User: The target is acylphosphatase from a Vulcanimicrobiota bacterium: MRERRNVRIRGGVQGVFFRATVRRIASRYDVHGFVRNVGTDVVEIEAEGAAEVVNAFIADVLAHPPPGARIDDLRSEAVAVLRETGFCVKADLRMRAGE

The starting nanobody, numbered sequentially like the target: EVQLQASGGGLVQAGGSLRLSCAASGRTFGIVQMAWFRQAPGKEREFVTAIQWGSGTTSYTDSVKGRFTISRDNAKNTVYLEMNSLKPEDTAVYYCATFWRRYDPEKDITYIKRYWGQGTQVTVSS

Predicted complex (target, then binder):
């Protein structure tokens, strides 16, 4: 069954080639979606595919962080399937300070 | 909750070996990864190695590849760090850490959080 998960990884995960690492890992799986930075300390991944494949992909990301990365926590939730193809790095999503 | 108890640290000469252990107790069924981190004086805590609880897949930071080996004893909920060819640069407090998973069925959200054990000192003399 096809599913899509939104995953947010918090920690020292920006400025350490984390998105590039996620993109490289994704190329070994039949997963579609994106990775991007959010704010100053989050990497967001959306991954769509067979449930077992999505789970294996995320586990691989947790197992092989790039040098210098620190993962403090992760939140994963199901989101609507979009039937996307490909896996890309998206532009950063800024969080407005002081709003 | 899960509790982590690290042990096996000590003083060793360069080129020597040590074996660290980390025993997990409490709600160990939530463990998805066990890992070792280290912190040298005046530096940030850094990743050393991890093992995935289910698959046994391992990963290592570049500076320890070929010298350190992480392993697991499933029966004892314990992970080990075999450290060989030790260098003065390996001197640090070594921390055992876990990723622990909780599922909220009301929201269909999975949370994974890192928990830390107490450190054990490793000192490598030249």
């Amino acid at each position: 069954m096809r599913e899509r998960r939104n995953v947010r990884i918090r920690g020292g995960v920006q400025g350490v080639f984390f998105r590039a690492t996620v993109r490289r890992i994704a190329s070994r799986y039949d997963v579609h979606g994106f990775v991007r930075n959010v704010g100053t300390d989050v990497v967001e991944i959306e991954a769509e595919g067979a449930a077992e494949v999505v789970n294996a992909f995320i586990a691989d990301v947790l197992a092989h962080p790039p040098p210098g990365a620190r993962i403090d926590d992760l939140r994963s939730e199901a989101v609507a399937v979009l039937r996307e193809t490909g896996f890309c790095v998206k532009a950063d999503l800024r969080m407005r300070a002081g709003e | 909750e899960v509790q982590l108890q690290a042990s096996g640290g000590g003083l060793v000469q360069a080129g020597g070996s040590l074996r660290l252990s980390c025993a997990a107790s409490g709600r160990t069924f939530g463990i998805v990864q066990m890992a070792w981190f280290r912190q040298a004086p005046g530096k940030e805590r850094e990743f050393v190695t991890a093992i995935q609880w289910g698959s046994g897949t391992t990963s290592y930071t570049d500076s320890v590849k070929g010298r350190f080996t992480i392993s697991r004893d499933n029966a004892k909920n314990t992970v080990y760090l075999e450290m060989n060819s030790l260098k003065p640069e390996d001197t640090a407090v070594y921390y055992c850490a876990t990723f622990w998973r909780r599922y909220d069925p009301e929201k269909d959200i999975t949370y994974i959080k890192r928990y830390w054990g107490q450190g054990t000192q490793v000192t490598v003399s030249s």

All structures and binding outcomes here are computational predictions, not assay results.

What happens with D to T at position 108 and I to Y at position 109, in the binder's CDR3?

Reply: This candidate is predicted to impair binding severely. Binder D108 only grazes the target, while I109 lies against target R75 and E77. The new residues cannot be placed reliably, so neither can be singled out. The starting design remains the incumbent.

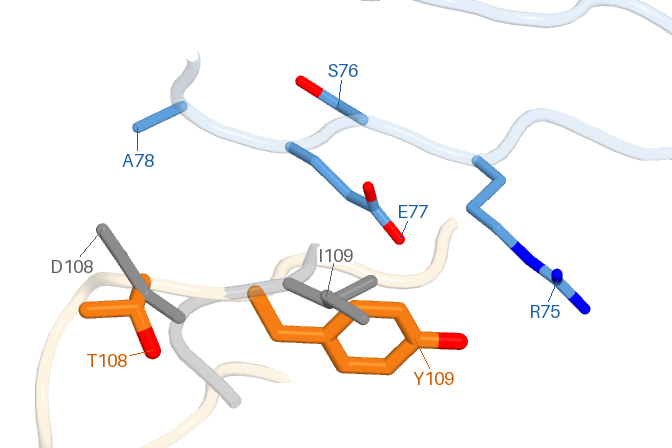
D to T at position 108 and I to Y at position 109 near target R75 and E77, with old side chains gray, new ones orange and target residues blue. Dashes in these pictures mark polar contacts in a single prediction; the text counts only contacts that most of the models share.

User: And D to N at position 108 with T to I at position 110?

Reply: The pair is predicted to improve binding and becomes the incumbent. Binder N108 gains a hydrogen bond from its backbone to target R5, and I110 keeps threonine's backbone pairing with target S76. Isoleucine favors extended strands and may support that pairing, though either substitution could be responsible.

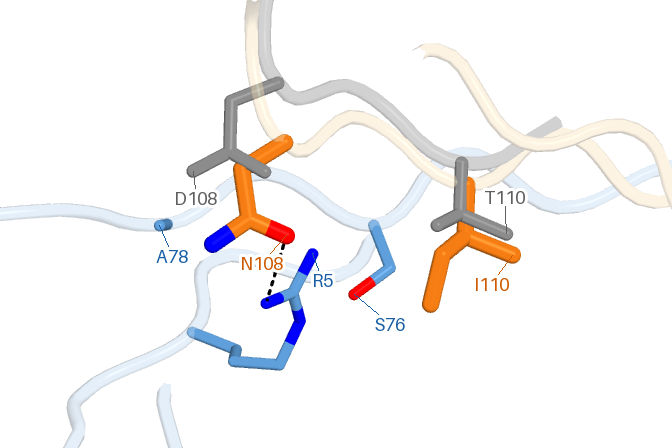
D to N at position 108 and T to I at position 110, near target R5 and S76.

User: What about I to N at position 109 and Y to V at position 111?

Reply: They are predicted to destabilize the complex greatly. In the incumbent, I109 and Y111 both lean on target R75, and Y111 also hydrogen bonds to it. Polar asparagine and short valine may cover that arginine poorly, but their placement is uncertain.

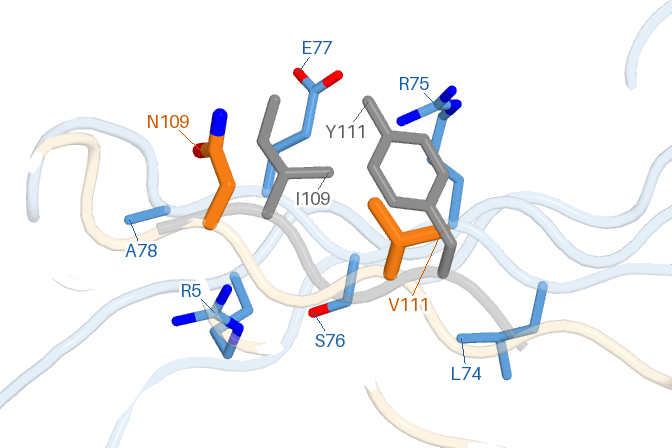
I to N at position 109 and Y to V at position 111, near target R75 and E77.

User: I to M at position 109 with I to A at position 112?

Reply: Binding is predicted to be badly impaired, with no dependable pose. Binder I112 meets target L74 through both backbone and side chain. Alanine could keep the backbone bond but offers little hydrophobic surface, while flexible methionine may fit target R75 and E77 less snugly.

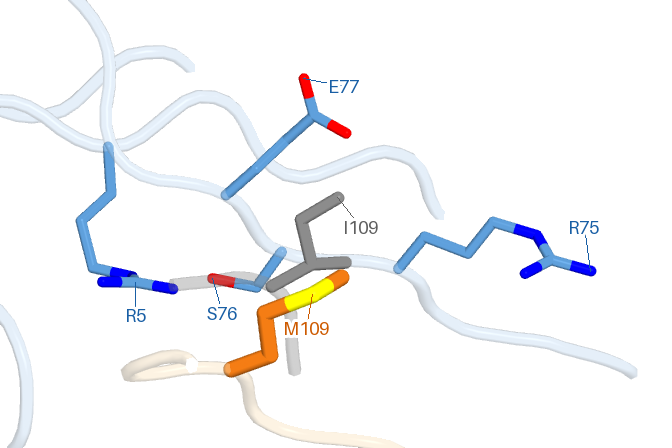
I to M at position 109, near target R75 and E77.

User: S to T at position 59, in CDR2, with I to F at position 112?

Reply: The prediction is a strongly destabilized complex. Binder S59 hydrogen bonds to the backbone of target A63 and touches H64. Threonine might crowd that spot, or phenylalanine might be too bulky beside target L74; no reliable structure distinguishes these possibilities.

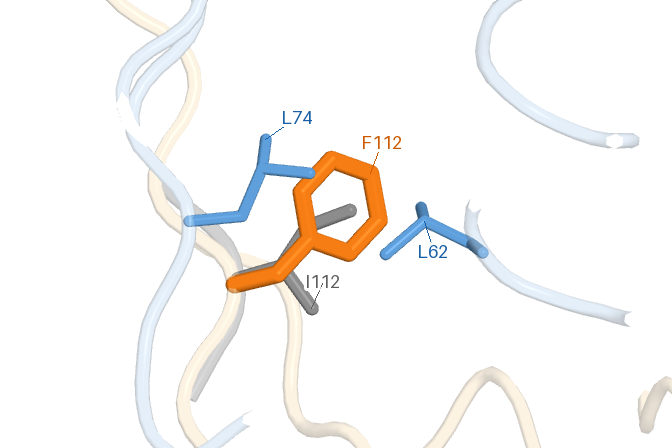
I to F at position 112, near target L62 and L74.

User: How about S to I at position 59 and I to E at position 109?

Reply: These are predicted to impair binding sharply, leaving the pose unresolved. Isoleucine lacks the hydroxyl that bonds to target A63, and glutamate would put negative charge near target E77. Either could hurt.

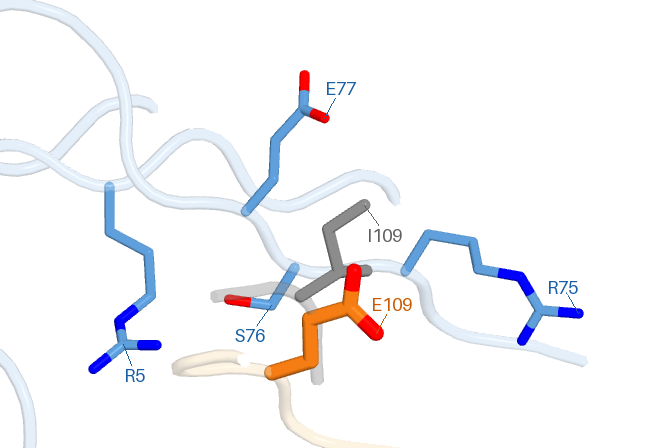
I to E at position 109, near target R75 and E77.

User: T to N at position 57?

Reply: Predicted binding is essentially unchanged, and the incumbent stays. Binder T57, in CDR2, only brushes target H64, and asparagine makes no lasting contact, suggesting a peripheral position.

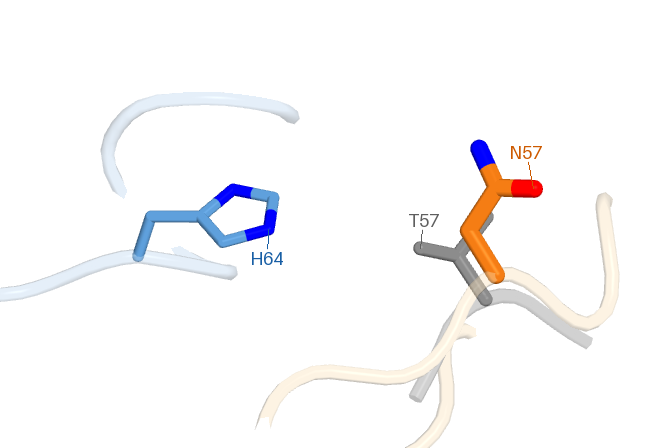
T to N at position 57, near target H64.

User: Y to F at position 111 with R to Q at position 114?

Reply: This candidate is predicted to destabilize the complex severely and has no trustworthy pose. Phenylalanine lacks tyrosine's hydroxyl, a likely partner for target R75. Binder R114 hydrogen bonds to the backbones of target I71 and D72 and rests against D72; shorter, neutral glutamine may suit that acidic neighbor less well.

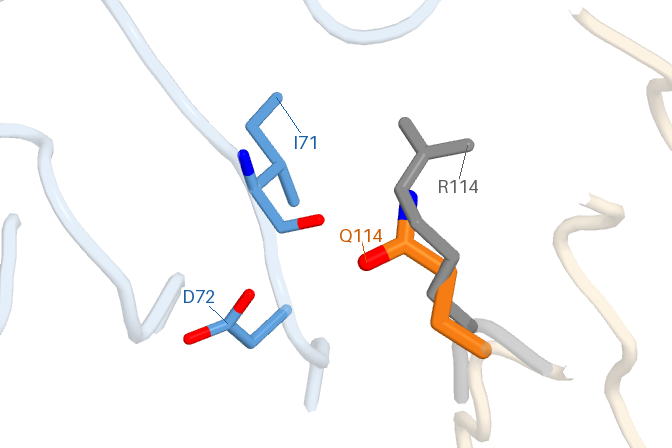
R to Q at position 114, overlaid on the earlier pose near target I71 and D72.

User: Q to I at position 52, in CDR2, and Y to E at position 111?

Reply: Together they are predicted to impair binding greatly. Binder Q52 sits against target A63, and Y111 against target R75. Glutamate could in principle pair with arginine, but no convincing arrangement emerges. Losing the ring, or branching at position 52, may cost more.

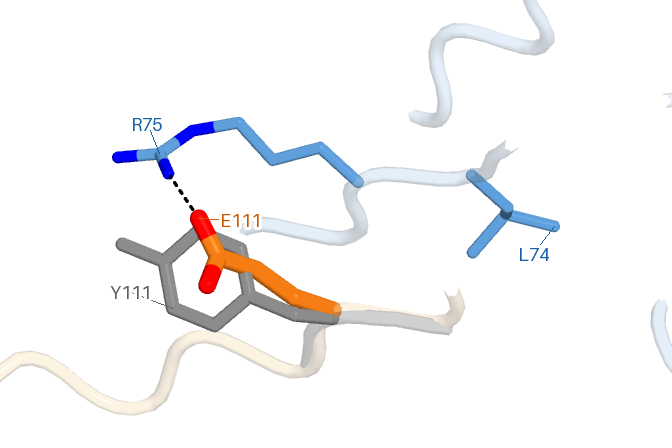
Y to E at position 111, near target L74 and R75.

User: In CDR3, F to V at position 99 with I to T at position 112?

Reply: A heavily destabilized complex is predicted, its geometry uncertain. Binder F99 covers target L62 and I71, while I112 covers target L74. Both replacements are smaller and threonine is polar, so this hydrophobic patch probably loses cover.

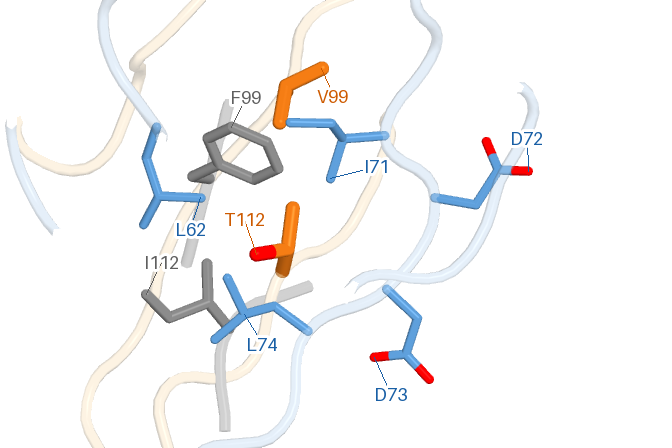
F to V at position 99 and I to T at position 112, near target L62, I71 and L74.

User: I to H at position 109 alone?

Reply: That is predicted to impair binding drastically, with no settled pose. Isoleucine probably fits the carbon stems of target R75 and E77 better than a flat, polar ring does. Here position 109 matters by itself.

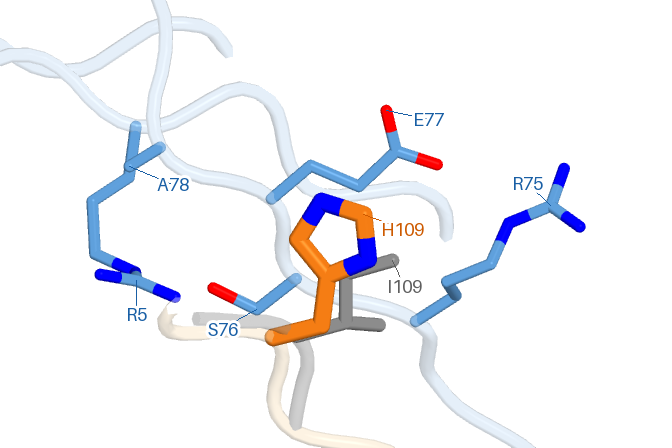
I to H at position 109, near target R75 and E77.

User: N to L at position 108?

Reply: Leucine is predicted to destabilize the complex. The backbone hydrogen bond to target R5 disappears, and leucine merely skims target S76, E77 and A78. Asparagine may favor a loop shape that presents the backbone, and it stays.

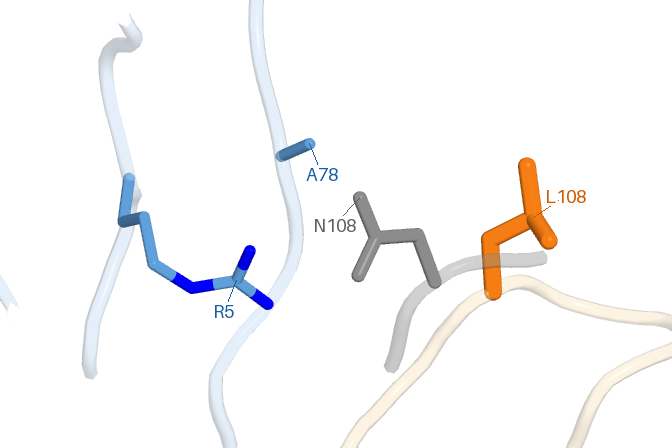
N to L at position 108, near target R5 and A78.

User: Q to M at position 52 with K to R at position 113?

Reply: This candidate is predicted to stabilize the complex, making it the incumbent. Binder M52 keeps the contact with target A63, and R113 stays against acidic target D73, as lysine does. Binder Q33 and R114 lose their hydrogen bonds to target L62 and I71, respectively, so the contacts do not explain the gain.

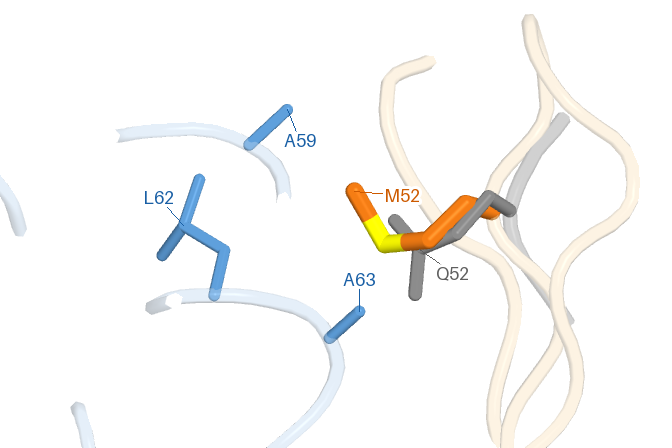
Q to M at position 52, near target A59, L62 and A63.

User: F to S at position 99 and R to H at position 113?

Reply: They are predicted to impair binding severely, and neither can be placed with confidence. Serine would strip hydrophobic cover from target L62 and I71, while histidine would largely remove the positive charge beside target D73.

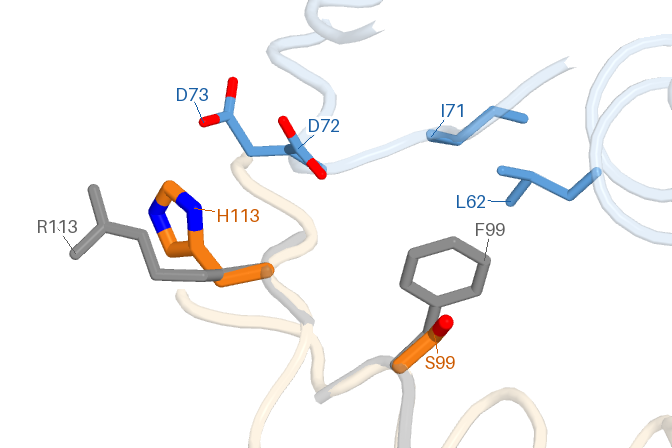
F to S at position 99 and R to H at position 113, overlaid on the earlier pose near target L62, I71 and D73.

User: S to G at position 59 with I to T at position 109?

Reply: The pair is predicted to destabilize the complex and is not kept. Glycine loses the hydrogen bond to target A63, and threonine still meets target R75 and E77, though with less hydrophobic surface. Binder R114 also stops resting against target D72. These losses apparently outweigh Q33's restored bond to target L62 and new contacts from binder F47 and M52 to target P65 and A59.

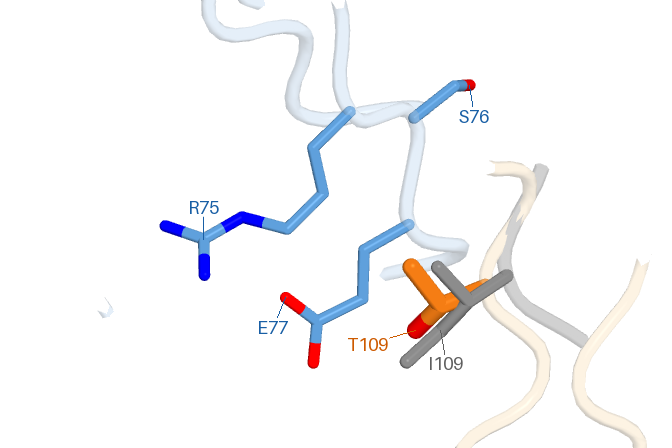
I to T at position 109, near target R75 and E77.

User: F to L at position 99?

Reply: This substitution is predicted to improve binding and joins the incumbent. Leucine touches target L62 and I71 more lightly than phenylalanine, but binder Q33 and R114 regain their hydrogen bonds to those residues' backbones, and framework F37 meets target R70. A smaller, still hydrophobic side chain may let its neighbors settle closer.

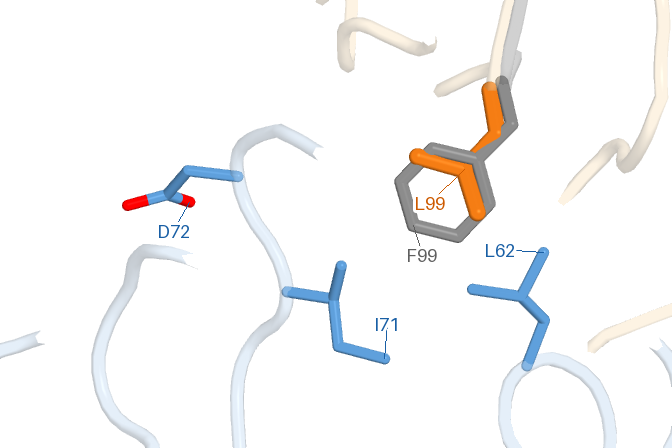
F to L at position 99, near target L62 and I71.

User: Which design is best overall?

Reply: The one carrying M52, L99, N108, I110 and R113, which together are predicted to improve binding greatly over the start, with a confidently modelled interface: EVQLQASGGGLVQAGGSLRLSCAASGRTFGIVQMAWFRQAPGKEREFVTAIMWGSGTTSYTDSVKGRFTISRDNAKNTVYLEMNSLKPEDTAVYYCATLWRRYDPEKNIIYIRRYWGQGTQVTVSS

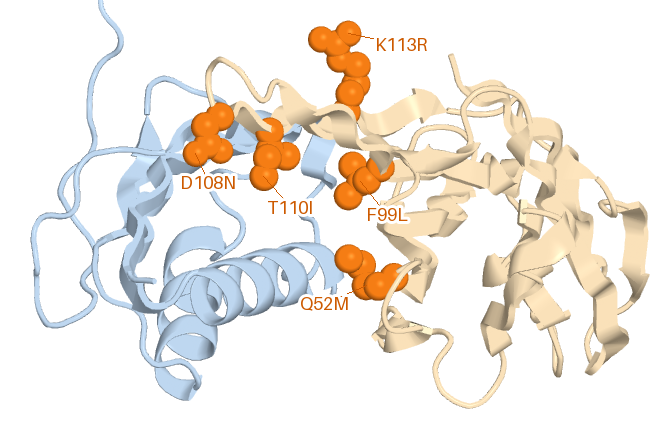
The final complex, with the target pale blue, the binder pale orange and substituted side chains as orange spheres.

User: What does this target want from a binder?

Reply: The predictions favor a CDR3 running along the target's strand, with binder positions 110, 112 and 114 pairing backbones with target S76, L74 and D72. They favor isoleucine at 109 and tyrosine at 111 over target R75, isoleucine at 112 against target L74, and asparagine at 108 near target R5. Isoleucine suits 110, and arginines at 113 and 114 complement target D73 and D72.

Around the target's helix, they favor leucine at 99, methionine at 52, and Q33 and S59 as hydrogen bond donors, while framework F37 and W116 contact target R70.

They disfavor histidine at 109 and leucine at 108. Less certainly, since the evidence comes from paired substitutions, they also disfavor small residues at 99 and replacing binder S59, I109, Y111, I112 or R114.